A helical minibinder against a DUF402 domain-containing protein

The surface that the binder covers on this DUF402 domain-containing protein consists of a helical stretch near the C-terminus and the loops and strands beside it. It mixes aliphatic side chains and prolines with arginines, lysines and exposed backbone. The 72-residue binder meets it with its first and third helices.

Target sequence: MNKLLTSKIEIIERKIRYNSTIVDHNCLLLEKQSQSIVLFHEVQYSFTMTANDTKLTIPKGSYTIAYYWRDRPYNLYVWRDIKGKYLGSYFNIVKNTQIKDEVVSFEDLIIDIMVLPNGEYFILDEDELPEPLGNFEGGYVKKALYELKEIIQKELPPIVLETARVRRK

Starting binder: QEEIDEEASEDREAFIADLRALLQWLKRNGFNRRVRAEAEKVLAALATNSFSAEEVDRFIDRLIEAYRRYAQ

Modelled complex:
């Protein structure tokens, strides 16, 4: 049964960029477990991501269902448009995810992965690395990317299906 | 009544779009032919019938269960 989630509990997502600047977003709590948390927020401004010749546009009014894990080198955004259509997914490579009562924080490690609805994926921002991928963060990011290839194929599809139950109304 | 009917139609359309995307995903991968077969059965059923939001939710359960069972 598709039900609207009516959570009113606010959690701050705190992103610590690689240059140490902090970006906070207000989110709504959807689910919390001992090692993971799921948050919701509305996309306030349309934006487009481009990789090679491929574009993914997330219109204003779309929503994000965001998954964070204490013990994984990534988090996950799943985007759906205002009608609930799956638009795509996005992995941030991260370290030091902390899930606290009112804040979920993580350190962003530059590299992100854009995943289209058909499962095709693209590595973003590799050209912004301060050193070659194999050396960056002692190889931590490269290892995370290898892990994500399996996650995209095996774990992402059921997560995307679960997000179909979340309704903005 | 009209608002309820439109919401059910939007849920069905969103779910059909998800299934089509999943089928393309599975074609690229090839690992999950049993999950693919289940998704195709659900998609075929949706094409010939009108389903409530609750029936679509049950189809989601079937697909997730198939994925958990066969995607190793």
């Amino acid at each position: 049964m598709n039900k609207l989630l009516t959570s009113k509990i606010e959690i701050i997502e705190r992103k610590i960029r690689y240059n140490s600047t902090i970006v906070d977003h207000n989110c709504l709590l959807l689910e919390k477990q001992s090692q993971s948390i799921v948050l919701f927020h509305e996309v306030q401004y349309s934006f487009t991501m481009t990789a090679n010749d491929t574009k993914l546009t997330i219109p204003k009014g779309s929503y994000t269902i965001a998954y964070y894990w204490r013990d994984r080198p990534y988090n996950l955004y799943v985007w759906r448009d205002i009608k609930g259509k799956y638009l795509g997914s996005y992995f941030n490579i991260v370290k030091n995810t902390q899930i606290k009562d009112e804040v979920v924080s993580f350190e962003d490690l530059i590299i992100d992965i854009m995943v289209l609805p058909n499962g095709e994926y693209f590595i973003l921002d590799e050209d912004e690395l301060p050193e070659p991928l194999g050396n960056f963060e002692g190889g931590y990011v490269k290892k995370a990317l290898y892990e994500l290839k399996e996650i995209i194929q095996k774990e992402l599809p059921p997560i995307v299906l679960e997000t179909a139950r979340v309704r903005r109304k | 009544q009209e608002e309820i009917d439109e919401e059910a139609s939007e849920d069905r359309e969103a779910f059909i779009a998800d299934l089509r995307a999943l089928l393309q995903w599975l074609k690229r991968n090839g690992f999950n032919r049993r999950v693919r077969a289940e998704a195709e059965k659900v998609l075929a059923a949706l094409a010939t019938n009108s389903f409530s939001a609750e029936e679509v939710d049950r189809f989601i359960d079937r697909l997730i269960e198939a994925y958990r069972r066969y995607a190793q």

Nothing here has been tested at the bench, and all structures and effects on binding are computed. Each step is compared with the parent sequence, the best design up to that point.

Step 1. N29Y ranks much higher and becomes the parent sequence. In the binder's first helix, N29 hydrogen-bonds to the target's Q153. Tyrosine lies against Q153 and reaches the target's G119, hydrogen-bonding to its backbone. Glycine leaves its main chain accessible, so a ring tipped with a hydroxyl plausibly gains both surface contact and a polar anchor there.

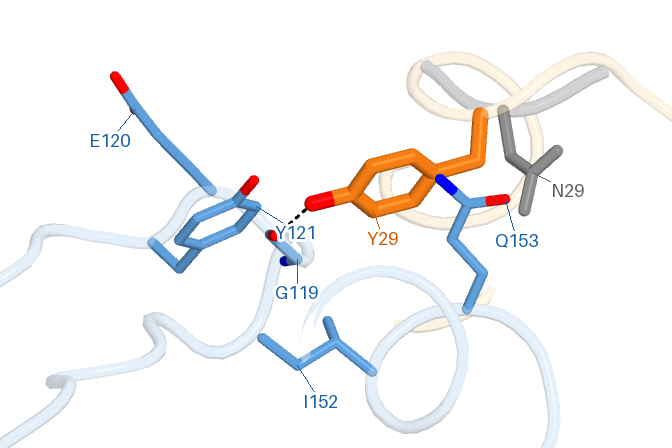
N29Y near the target's G119, I152 and Q153, with the old side chain gray, the new one orange and target residues blue. Each close-up shows one of several predicted models, with close polar atoms joined by dashes; a bond that most other predictions lack is treated as absent in the text.

Step 2. Q24A with V42I is favored by the calculation, and both are carried forward. Alanine preserves the first helix's contact with the target's N118, using a smaller side chain that suits helices. Position 42, in the second helix, has no lasting target contact as either residue. A steadier binder fold is one possible explanation, but neither substitution can be credited separately.

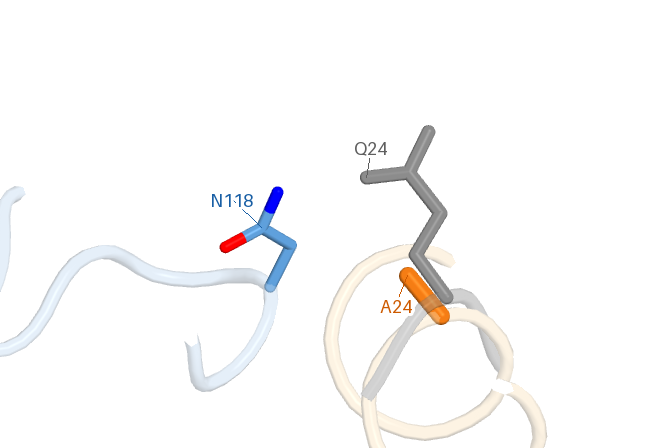
Q24A beside the target's N118.

Step 3. D61W with R68W is predicted to be very harmful, and the parent sequence stays. Both lie in the third helix. W61 still touches the target's R165 but cannot form the aspartate's salt bridge, while W68 gives up the arginine's contact with the target's P158. Either loss could matter, and the added aromatic bulk does not appear to compensate.

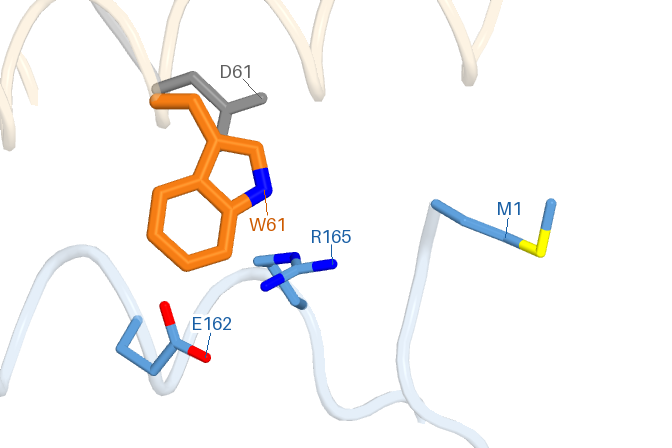
D61W among the target's M1, E162 and R165.

Step 4. W25H leaves the ranking about level and is not adopted. Tryptophan spreads from the first helix across the target's V115, P117, N118, G119, I152, L156 and P157, and hydrogen-bonds to the I152 backbone. Histidine covers less, but keeps that bond and adds one to the target's Q153 backbone. The polar gain may offset the lost surface.

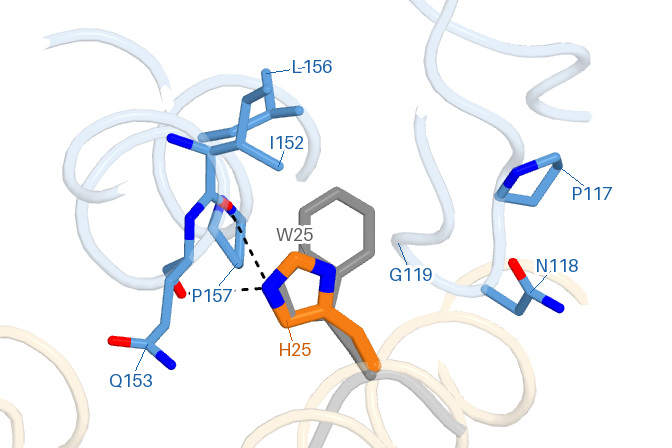
W25H with the target's G119, I152, Q153 and P157.

Step 5. The calculation disfavors D18T with Y67T, and the pair is dropped. In the first helix, T18 exchanges a salt bridge with the target's R80 for a hydrogen bond. In the third, Y67 had covered the target's K154, P157 and P158 and bonded to the Q153 backbone, whereas threonine only grazes P158 and L161. Uncovering the prolines may be costly, though this step cannot apportion the loss.

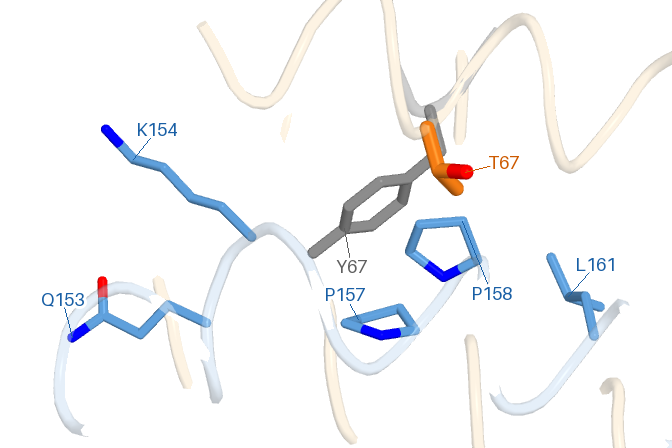
Y67T facing the target's K154, P157, P158 and L161.

Step 6. D18N with R28H ranks far lower and is set aside. N18, like threonine, makes a neutral hydrogen bond to the target's R80. Further along the helix, R28 had formed a salt bridge with the target's E120 and a hydrogen bond to the N118 backbone. The shorter, mostly uncharged histidine merely touches E120. Salt bridges vanish at both sites, so the cause is uncertain.

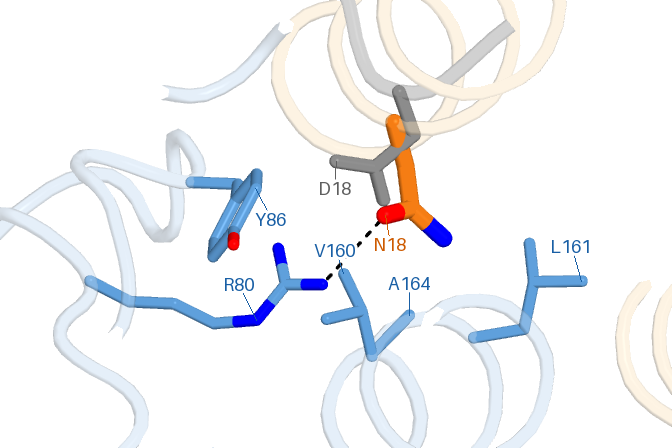
D18N near the target's R80, Y86 and L161.

Step 7. Together, D18T and W25H are predicted to be helpful, and they enter the parent sequence. T18 hydrogen-bonds to the target's R80, and H25 to the backbone of its I152 and Q153. The binder's F15, A21 and L22 gain contacts with the target's A164, Y86 and L161, respectively, suggesting a closer seating of the first helix. Since W25H alone made little difference, the gain seems to need T18, perhaps in cooperation with H25. This also casts suspicion on Y67T in step 5.

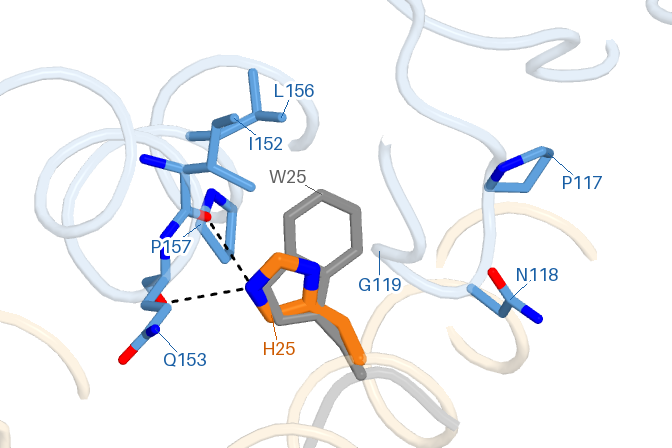
W25H against the target's G119, I152, Q153 and P157.

Step 8. E13R with F15Y ranks lower, so neither is kept. Both are in the first helix, where position 13 has no persistent target contact before or after. F15 rests against the target's A164, but tyrosine only brushes A164 and L161. Its hydroxyl may suit this nonpolar patch poorly, although an effect of the charge reversal cannot be excluded.

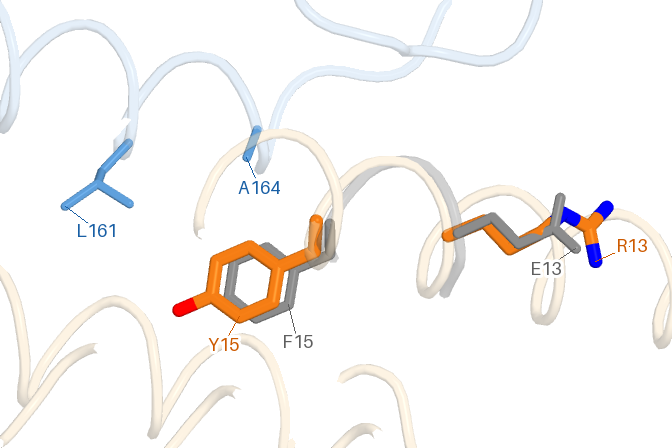
F15Y and E13R, shown with the target's L161 and A164.

Step 9. R28K with Y29L is strongly disfavored by the calculation and is discarded. Lysine retains the positive charge, yet loses the salt bridge to the target's E120 and the bond to its N118 backbone. Leucine still touches the target's Q153 but leaves G119 and has no hydroxyl to offer. The binder's hold on this part of the target apparently loosens, with each substitution's share unresolved.

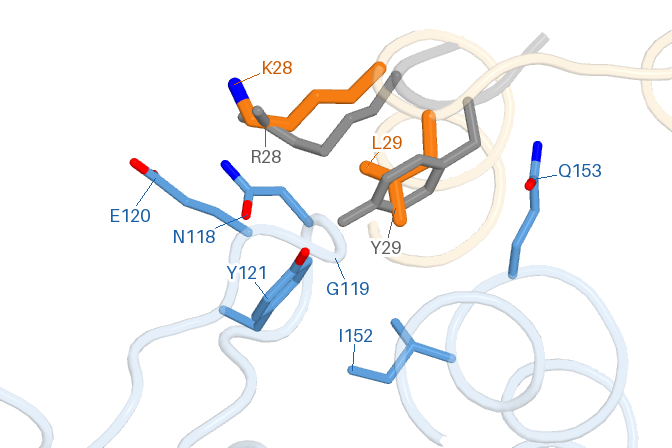
Y29L and R28K near the target's N118, G119, E120 and Q153.

Step 10. L22E ranks far below the parent sequence, which stands. L22 projects from the first helix onto the target's L161. The calculation cannot place the glutamate variant reliably, so its contacts are unknown. A likely reason is the cost of stripping water from a carboxylate in hydrophobic surroundings.

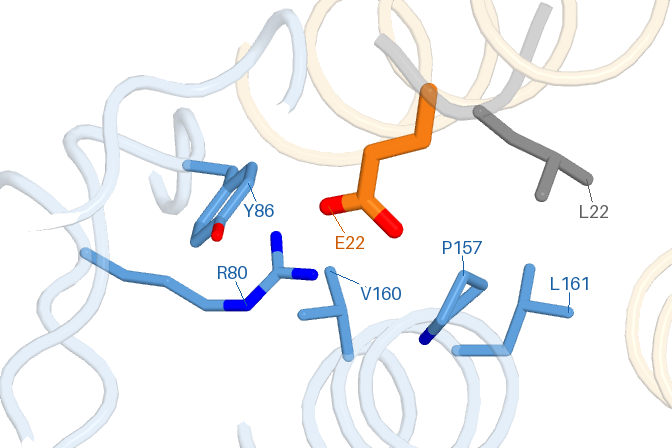
L22E, laid onto the parent sequence's pose, among the target's R80, P157, V160 and L161.

Step 11. D61E is predicted to be harmful and is not retained. Glutamate keeps the salt bridge to the target's R165, and the binder's D11 gains one to the target's R167, while F15 loses its contact with the target's A164. These contacts do not clearly explain the decline, though the longer, more flexible acid may fit less well.

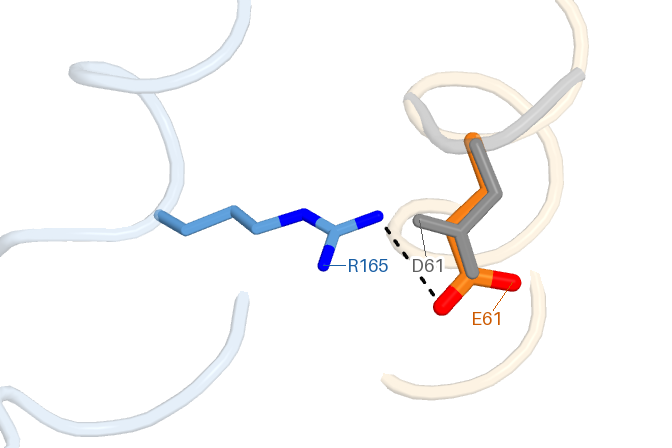
D61E opposite the target's R165.

Step 12. E10Y with L22M is predicted to be harmless but no advance, so the parent sequence stays. Early in the first helix, position 10 shifts its contact from the target's K83 to R167. Methionine maintains leucine's contact with the target's L161. This fits a need for hydrophobic character at position 22, although the two effects could cancel.

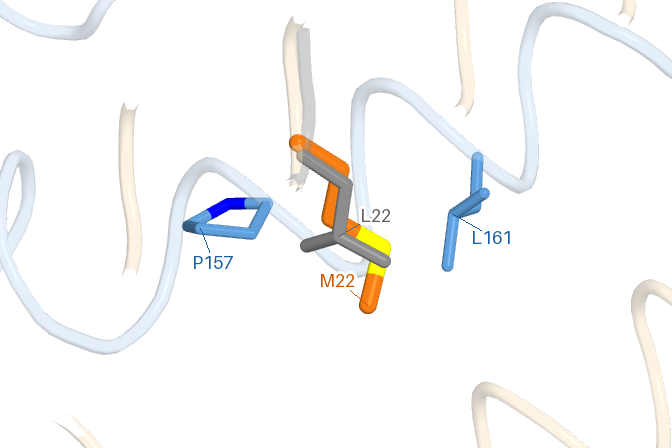
L22M beside the target's P157 and L161.

Step 13. With F15Q the design ranks much lower, and phenylalanine is retained. Glutamine makes no stable target contact where the ring had met the target's A164. The salt bridge from the binder's D57 to the target's R165 also disappears, as does the bond from H25 to the target's Q153 backbone. A nonpolar ring here may help position both contacting helices.

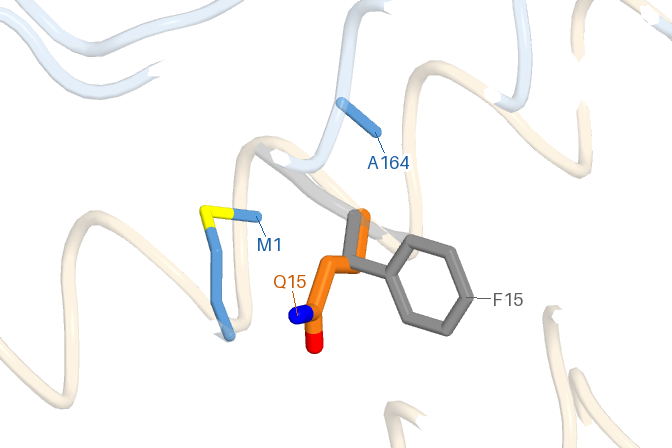
F15Q with the target's M1 and A164.

Step 14. A21V is disfavored by the calculation and is left behind. Alanine touches the target's Y86 and P117, while valine keeps only P117. The binder's H25 also loses its bond to the target's Q153 backbone. The branched side chain probably nudges the first helix out of a close fit.

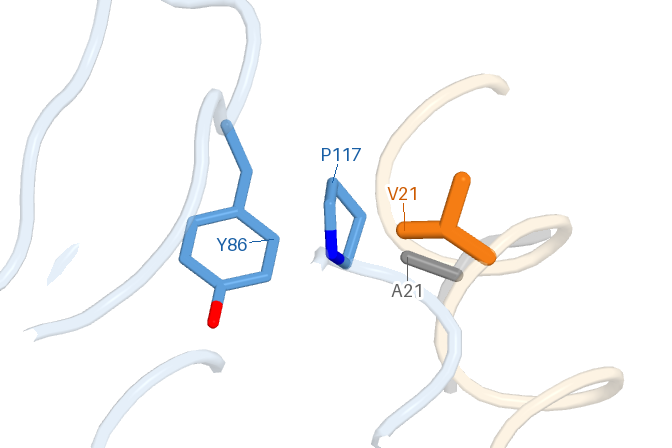
A21V next to the target's Y86 and P117.

Step 15. Y67L ranks about even with the parent sequence, which is unchanged. Leucine forfeits tyrosine's hydrogen bonds to the backbone of the target's Q153 and K154, but still covers P157 and P158. Set beside threonine in step 5, this suggests that nonpolar coverage of the prolines matters more than the hydroxyl.

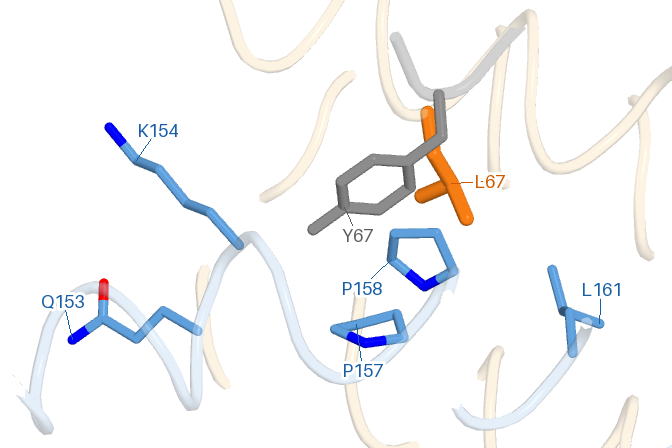
Y67L facing the target's Q153, K154, P157 and P158.

The best design is that of step 7, carrying D18T, Q24A, W25H, N29Y and V42I. It ranks far above the starting binder, and its interface is predicted with confidence.

Final binder: QEEIDEEASEDREAFIATLRALLAHLKRYGFNRRVRAEAEKILAALATNSFSAEEVDRFIDRLIEAYRRYAQ

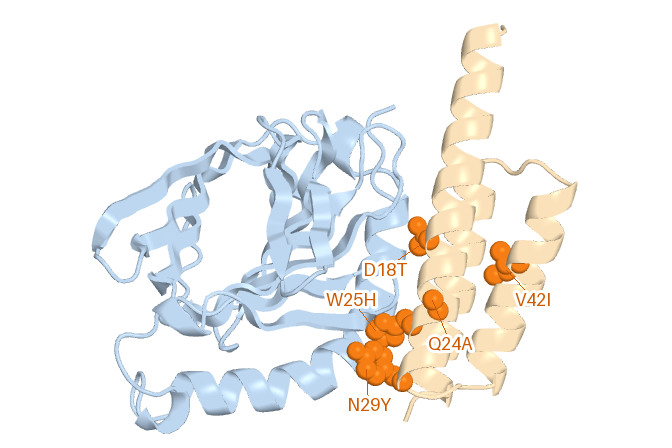
The final complex, with the target pale blue, the binder pale orange and side chains that differ from the start as orange spheres.

On this target, the predictions favor nonpolar cover for the helical face from P157 to A164. The binder supplies it with phenylalanine at 15, leucine or possibly methionine at 22, and tyrosine or leucine at 67, alongside the untested I60, L63 and I64. Around this patch they favor well-placed polar partners: the binder's Y29 for the target's G119 backbone, T18 together with H25 for R80 and the I152–Q153 backbone, and D61 for R165. Arginine at 28, facing the target's N118 and E120, also appears preferable, though it is only ever replaced alongside another residue. Alanine suits position 21 and is accommodated at 24. The predictions argue against a negative charge at 22, a polar side chain at 15, added bulk at 21 and a longer acid at 61, and less certainly against a small polar residue at 67.